A binder to this site on N-alpha-acetyltransferase 50 faces a mixed chemical problem. Nonpolar side chains from a helix, a strand and a loop lie among arginines, lysines and amides, and any polar group that a binder covers needs a replacement for the water it loses.

The target sequence is: MSRGKQQVQGSRLPDELGDVTPHNVKQWKRLNQVVFPVSYNDKFYKDVLEVGELAKRAYFNDIAVGAVCCRVDQSQNQKRLDIMTLGCLAPYRRLGIGTKMLNHVLNICEKDGTFDNIYLHVQISNESAIDFYRKFGFEIIETKKNYYKRIEPAGAHAPQKNLKVPSGQNADAQKTDN

The starting design, an 89-residue minibinder, is: GTLYQYKQPLNDDEDDPEYFELVGAELDDGSYVVSAIFAFSDEPDAGYELTIPRAKFEAIVAIVDRGGTRANIREIKAIIEAAYEEARQ

The predicted pose of the binder on its target:
Amino acid sequence: MSRGKQQVQGSRLPDELGDVTPHNVKQWKRLNQVVFPVSYNDKFYKDVLEVGELAKRAYFNDIAVGAVCCRVDQSQNQKRLDIMTLGCLAPYRRLGIGTKMLNHVLNICEKDGTFDNIYLHVQISNESAIDFYRKFGFEIIETKKNYYKRIEPAGAHAPQKNLKVPSGQNADAQKTDN
Amino acid sequence: GTLYQYKQPLNDDEDDPEYFELVGAELDDGSYVVSAIFAFSDEPDAGYELTIPRAKFEAIVAIVDRGGTRANIREIKAIIEAAYEEARQ
């Protein structure tokens, strides 16, 4: 029985986001294990079934190719959204699937209106991820030297995007703006 | 670039599905970036991401074209594992 065999040259097909469910979570776990360098424990995969729209599967041509999972974080006297995982299989990384997943998460924060910021951690060596998040207005607020325990490099950057509009801007920034 | 997708179900168990999944995208230099997932119930799950020459990608697809049997998929797995280990040197 063969399913879903396709070769697509120079075209883009619709992609979509789907729910993580008890019926597909094992496949979602397998996808995460390929895409992300960090191993997550069984509790992570049980918890993902309870976060609603904060966890999604991204599809291309009926194949799940991407995964996103976020957690609400009430640290630093702030309400923050922690992007735990966001990524897709390497062949699909030039097709806007990461953008679709990030926009989904940002839209959740916009509709909610109560988040102060959204943040994540990436390995210091992952320049493409840093470039990706910078395009969406994230800035590195911290670098931790020993964030990851079982992978190298162990260091992580923490990109963050502030979601509240500041009243009053830095005088230097206003002098250099158009 | 050419995008390739292939998924072969190997059982009908919705709770513990067995399958092979192969996806690849042609890069500007003609090589392919590839992701492969091997989900067999009698083996540990295995997943790989790597870049391989066009000729090696075409050899893998030729095996797929012979049919989605477990034997053919294990042959593909051996090729991918060898290429993955070679790339790590």
């Amino acid at each position: 029985m063969s399913r879903g065999k396709q070769q697509v040259q120079g075209s883009r097909l619709p992609d979509e986001l789907g729910d993580v469910t008890p019926h597909n979570v094992k496949q979602w776990k397998r996808l995460n294990q390929v895409v992300f360098p960090v191993s997550y424990n069984d509790k992570f995969y049980k918890d993902v079934l309870e976060v609603g729209e904060l966890a999604k599967r991204a599809y291309f041509n009926d194949i799940a190719v991407g995964a996103v999972c976020c957690r609400v974080d009430q640290s630093q006297n702030q309400k923050r959204l922690d992007i735990m995982t966001l990524g897709c299989l390497a062949p699909y990384r030039r097709l806007g699937i990461g953008t679709k997943m990030l926009n989904h998460v940002l839209n959740i924060c916009e509709k909610d209106g109560t988040f102060d910021n959204i943040y994540l951690h990436v390995q210091i060596s992952n320049e493409s991820a840093i470039d990706f998040y910078r395009k969406f207005g994230f800035e590195i607020i911290e670098t931790k030297k020993n964030y990851y325990k079982r992978i190298e490099p162990a260091g992580a950057h923490a990109p963050q995007k502030n979601l509240k509009v500041p009243s009053g801007q830095n005088a230097d920034a206003q002098k250099t703006d158009n | 670039g050419t995008l390739y997708q292939y998924k072969q179900p190997l059982n009908d168990d919705e709770d513990d599905p067995e399958y092979f999944e192969l996806v690849g995208a042609e890069l500007d230099d003609g090589s392919y970036v590839v992701s492969a997932i091997f989900a067999f119930s009698d083996e540990p799950d295995a997943g790989y991401e790597l870049t391989i020459p066009r000729a090696k990608f075409e050899a893998i697809v030729a095996i797929v074209d012979r049919g989605g049997t477990r034997a053919n998929i294990r042959e593909i797995k051996a090729i991918i594992e060898a290429a993955y280990e070679e790339a790590r040197q």

All structures and effects on binding described here are computed, not measured. Target residues are labelled as such; all others belong to the binder.

The binder lays its strands across target F60, I63 and the loop from L89 to Y92. Around this patch, D16 and D45 form salt bridges with target R30, and E49 with target R93. Each candidate is built from and compared with the working design, the best so far.

The first candidate is L3F/E26D/E49D. L3, in the first strand, makes a backbone hydrogen bond with target V8 and rests against target F60 and Y92. E49, in the fourth strand, supplements its salt bridge with contacts to target V34 and A90, while E26 has no regular partner. The candidate ranks lower and is dropped. Its placement on the target is uncertain, so contacts offer no explanation, though the shorter aspartate may not reach E49's partners.

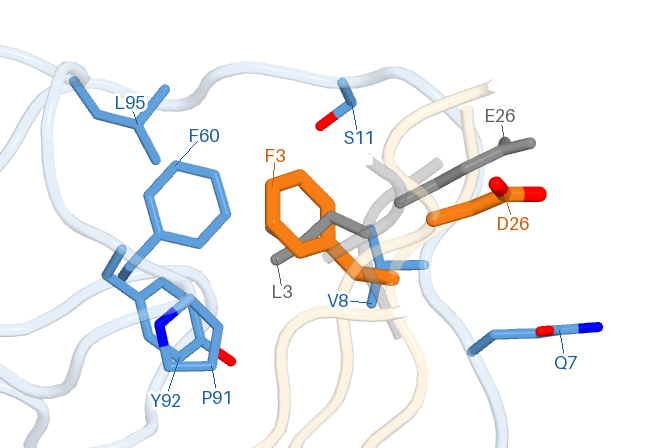
L3F and E26D, with old side chains in gray, new ones in orange, and target residues including V8, F60 and Y92 in blue. These views use one predicted model apiece and draw its polar contacts as dashes; some don't hold up in repeat predictions, and the text doesn't count them.

G1Q/L3I/R74E exchanges the same leucine for its β-branched isomer and alters G1 at the terminus and R74 in the second helix, neither in steady contact. It outperforms the start in silico and becomes the working design. Q1 gains a backbone hydrogen bond with target G10. I3 keeps target V8 and Y92 but leaves F60, and Q5 loses hydrogen bonds to target F60 and N61. Extended backbone pairing may outweigh these losses, although no substitution is isolated.

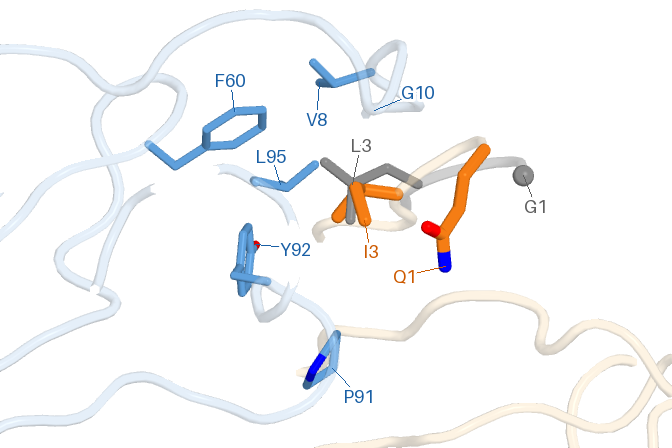
L3I and G1Q near target V8, G10 and Y92.

Q1M/I3F/A71E replaces both residues that pair with the target backbone, plus a noncontacting alanine in the second helix. Predicted binding is much weaker. F3 lies against target F60 and L95, M1 only grazes target V8 and R94, and the backbone hydrogen bonds are gone. The new nonpolar contacts apparently do not compensate.

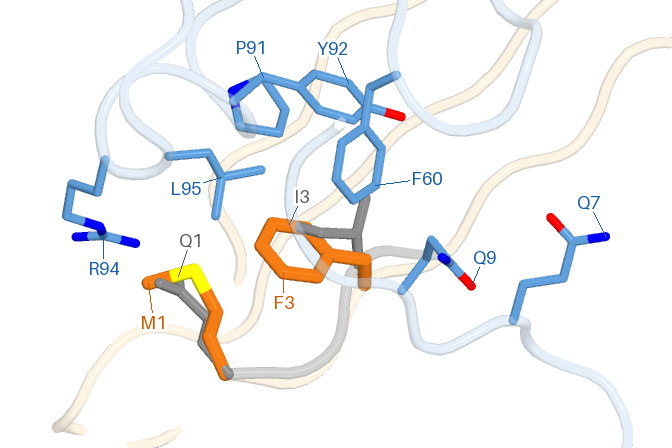
I3F and Q1M near target F60, R94 and L95.

In G24A/V64P, the second-strand glycine lightly touches target P91, and the valine lies in the first helix, off the interface. The pair is computed to be unfavorable. A24 makes the same marginal contact, so the cause may be internal: proline lacks the amide hydrogen that a helix uses.

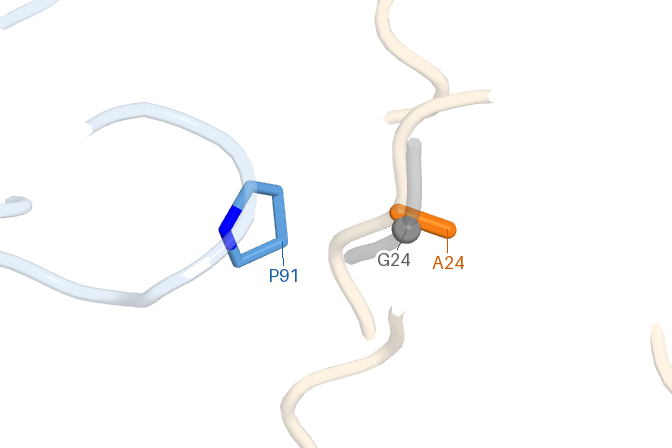
G24A beside target P91.

K7Y/L27E changes a first-strand lysine that brushes target Q27 and a second-strand leucine without a partner. The ranking is essentially unchanged, and the working design stays. E27 and D28 now form salt bridges with target R94, and Y7 skims target R3, G4 and Q27. The new ion pairs may only repay the cost of shedding water.

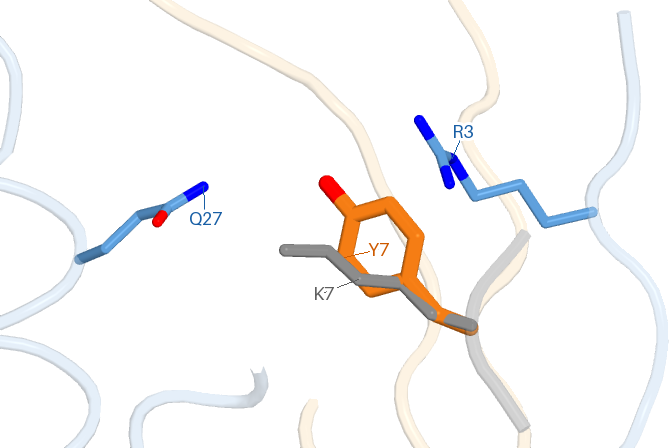
K7Y with target R3 and Q27.

Y4H/P17Y/E49M alters separate contacts: Y4 lies against target K5, the loop residue P17 meets target Q27 and hydrogen-bonds through its backbone to target R30, and E49 engages target A90 and R93. This candidate underperforms badly in silico. No reliable binding geometry emerges. Methionine cannot form a salt bridge, and removing proline may loosen the loop, but the effects cannot be separated.

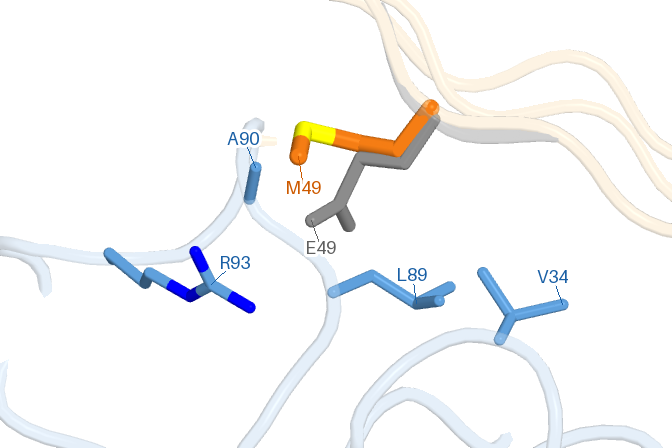
E49M, superimposed on the earlier design's pose, with target V34, A90 and R93.

I3V/V23L/V33M resizes nonpolar residues on neighboring strands. I3 contacts target Y92, V23 target P91 and Y92, and V33 target A90 and P91. The variant ranks far lower and cannot be placed with confidence. Since all three remain hydrophobic, shape probably matters against this target loop.

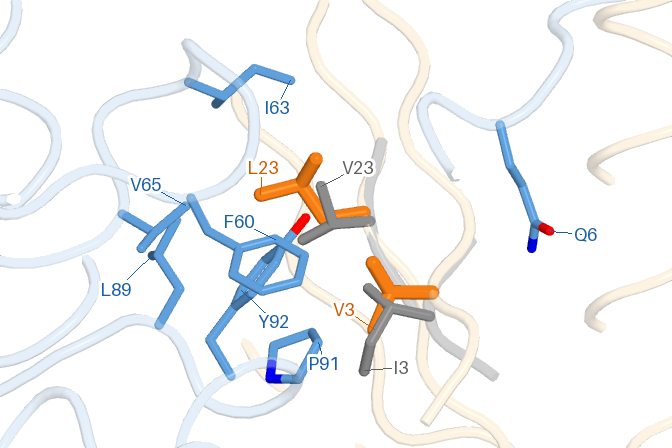
I3V and V23L near target F60, P91 and Y92.

Q1N/Y4W/I37M involves Q1, paired with target G10; Y4, against target K5; and third-strand I37, against target V34. It is predicted to bind much more weakly. N1 loses contact, W4 meets target Q7, and M37 spreads over target R30, L31, V34 and L89. Meanwhile P17 and A39 stop packing against target Q27 and R30, respectively, so the longer side chain may displace nearby contacts.

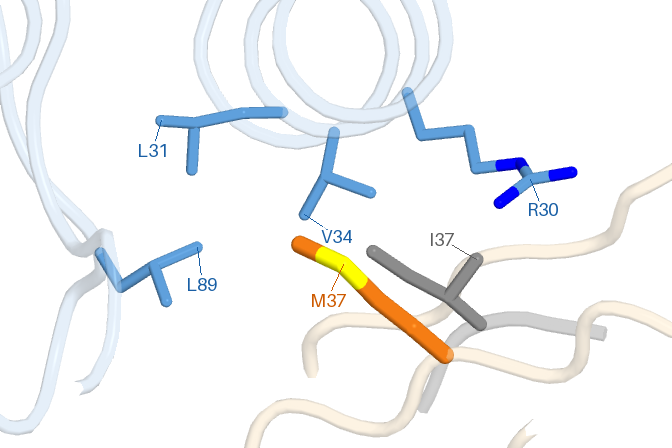
I37M among target R30, L31, V34 and L89.

E21L/I79L replaces a second-strand glutamate that just reaches target I63 and L89, along with a second-helix isoleucine outside the interface. The candidate ranks far higher and becomes the working design. L21 packs against target I63, while L79 has no steady contact. The likelier source of the gain is therefore position 21, where leucine can cover a nonpolar surface without burying a charge.

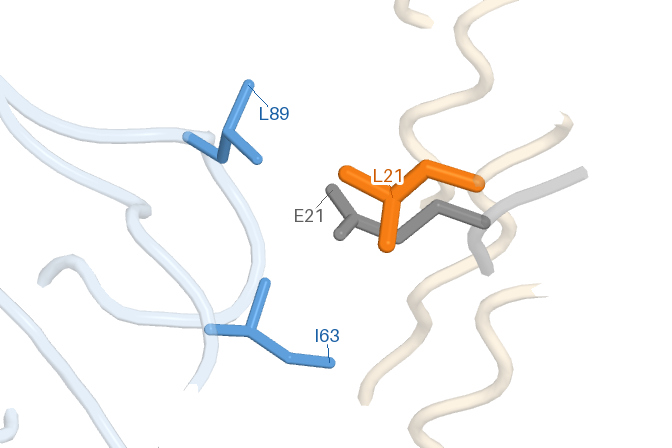
E21L facing target I63 and L89.

Next is Q5I/E14K. In the working design, first-strand Q5 lies against target I63 and Y92 and hydrogen-bonds to target Y92 and the backbone of target N61. E14, in a loop, grazes target H23. The change is computed to be unfavorable. I5 contacts target V8 and I63 without those hydrogen bonds, and K14 remains marginal. This edge of the patch appears to reward a polar side chain.

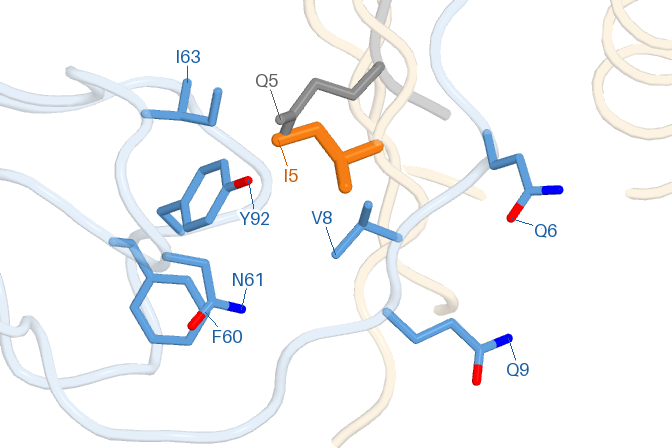
Q5I with target V8, N61, I63 and Y92.

I3L/K7Y/K56E starts from an I3 that now nestles among target F60, Y92 and L95. K7 lightly touches target Q27 and I63, and K56 in the first helix has no partner. The candidate underperforms in silico. L3 and Y7 make backbone hydrogen bonds with target V8 and G4, respectively, but L3 trades target L95 for P91. Isoleucine's fit may be worth more than the added pairing.

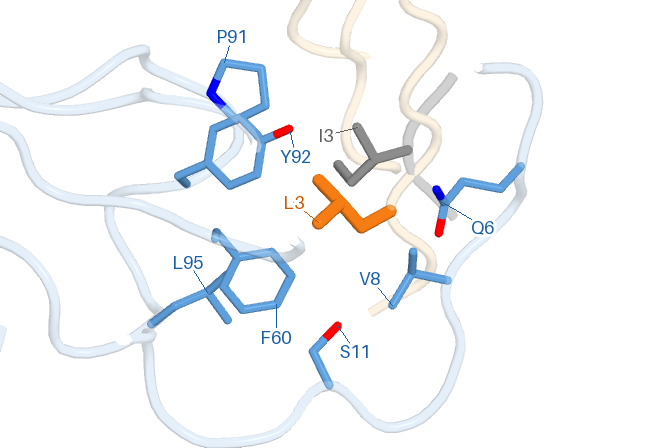
I3L near target V8, F60, P91, Y92 and L95.

E14D/L21F shortens the acid near target H23 and enlarges the leucine on target I63. Binding is predicted to weaken. D14 stays peripheral, and F21 reaches target L89 as well as I63, but I3 loses target L95. The ring may be bulky enough to shift the neighboring strand.

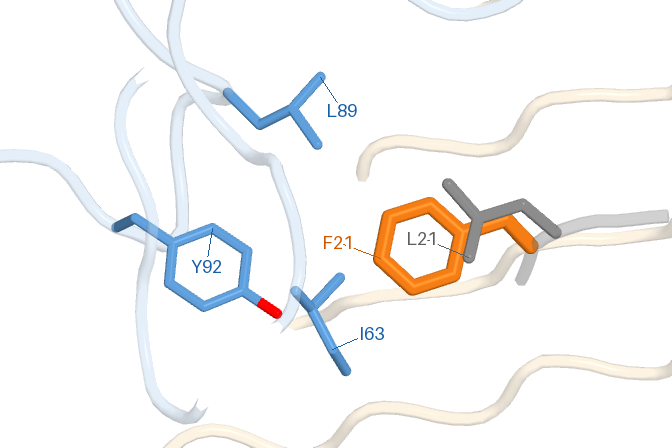
L21F with target I63, L89 and Y92.

I3L/Q5M/Y48R changes the packed I3, the hydrogen-bonded Q5 and a fourth-strand tyrosine that skims target V34. It ranks lower. L3 lacks target L95, M5 keeps only target I63, and R48 remains marginal, while D45 loses its salt bridge with target R30. These losses plausibly outweigh new contacts from V23 and S35 to the target loop.

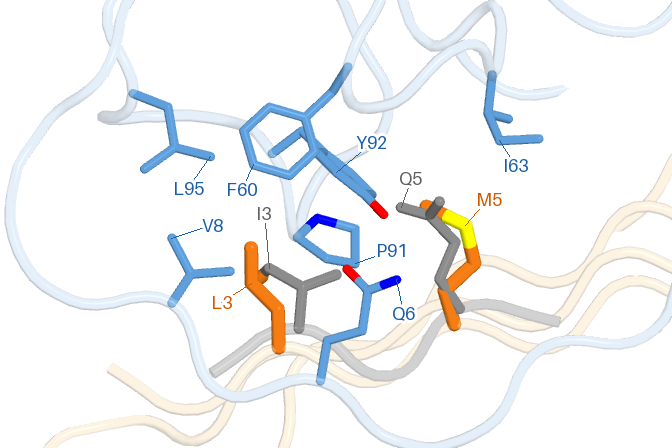
I3L and Q5M near target F60, I63, Y92 and L95.

Q1G/I3L/K7Y revisits I3 and K7 and removes the side chain of Q1, now only loosely touching target V8, R94 and L95. The combination is computed to be unfavorable. G1 has no steady partner, Y7 adds nothing evident, and L3 meets target V8, F60, P91 and Y92. Leucine again misses target L95, a possible common cause.

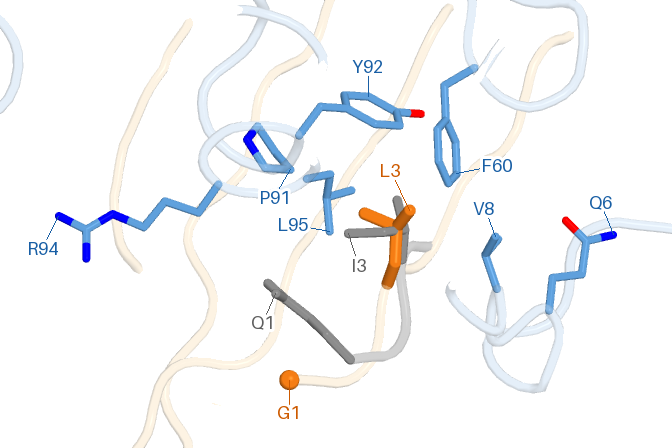
I3L and Q1G with target V8, Y92, R94 and L95.

Y4A/A25V/F57V alters Y4, now just brushing target K5; second-strand A25, against target P91; and first-helix F57, which has no regular target contact. The candidate ranks far lower. A4 loses its slight contact and V25 still meets target P91, which hardly explains so large a drop. Crowding at position 25, or poorer packing within the binder after losing aromatic rings, could contribute.

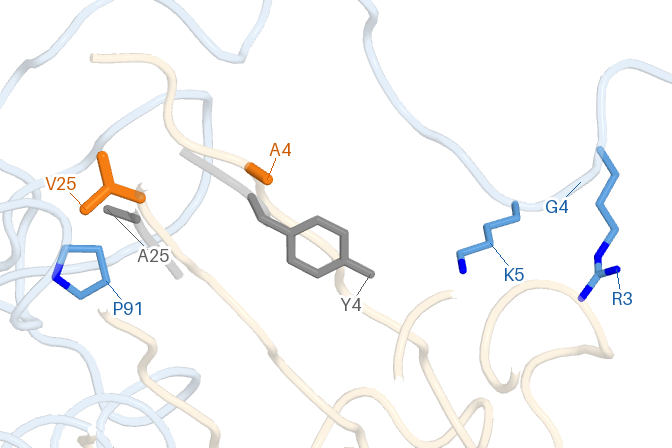
Y4A and A25V near target K5 and P91.

The best design carries G1Q/L3I/E21L/R74E/I79L and is predicted to bind much more tightly than the start, with a confidently modelled interface.

Its sequence is: QTIYQYKQPLNDDEDDPEYFLLVGAELDDGSYVVSAIFAFSDEPDAGYELTIPRAKFEAIVAIVDRGGTRANIEEIKALIEAAYEEARQ

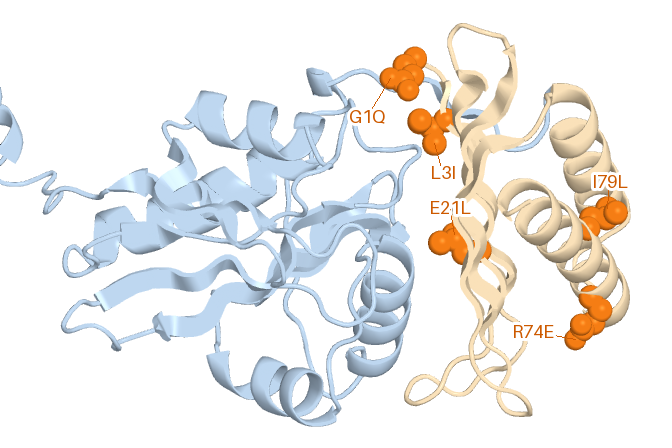
The final complex, with the target in pale blue, the binder in pale orange and side chains that differ from the start as orange spheres.

The predictions favor a closely fitted nonpolar center with polar partners around it. At the center, they prefer leucine at position 21 against target I63, isoleucine at 3 among target F60, Y92 and L95, and compact V23, A25 and V33 against target A90 to Y92, with I37 on target V34. Around it, they favor keeping glutamine at 5 for hydrogen bonds to target N61 and Y92, and glutamate at 49 for target A90 and R93. P17 and Y19 cover target Q27, while D16, D45 and D65 supply acids for the target's basic K26, R30 and R3.

Because substitutions were made in groups, these single-position preferences are inferences. They argue against a charge or an aromatic ring at 21, a purely nonpolar residue at 5, shortening or neutralizing E49, extra bulk against the target loop, and proline within a helix. Added contacts alone are a poor guide, especially when they displace existing ones.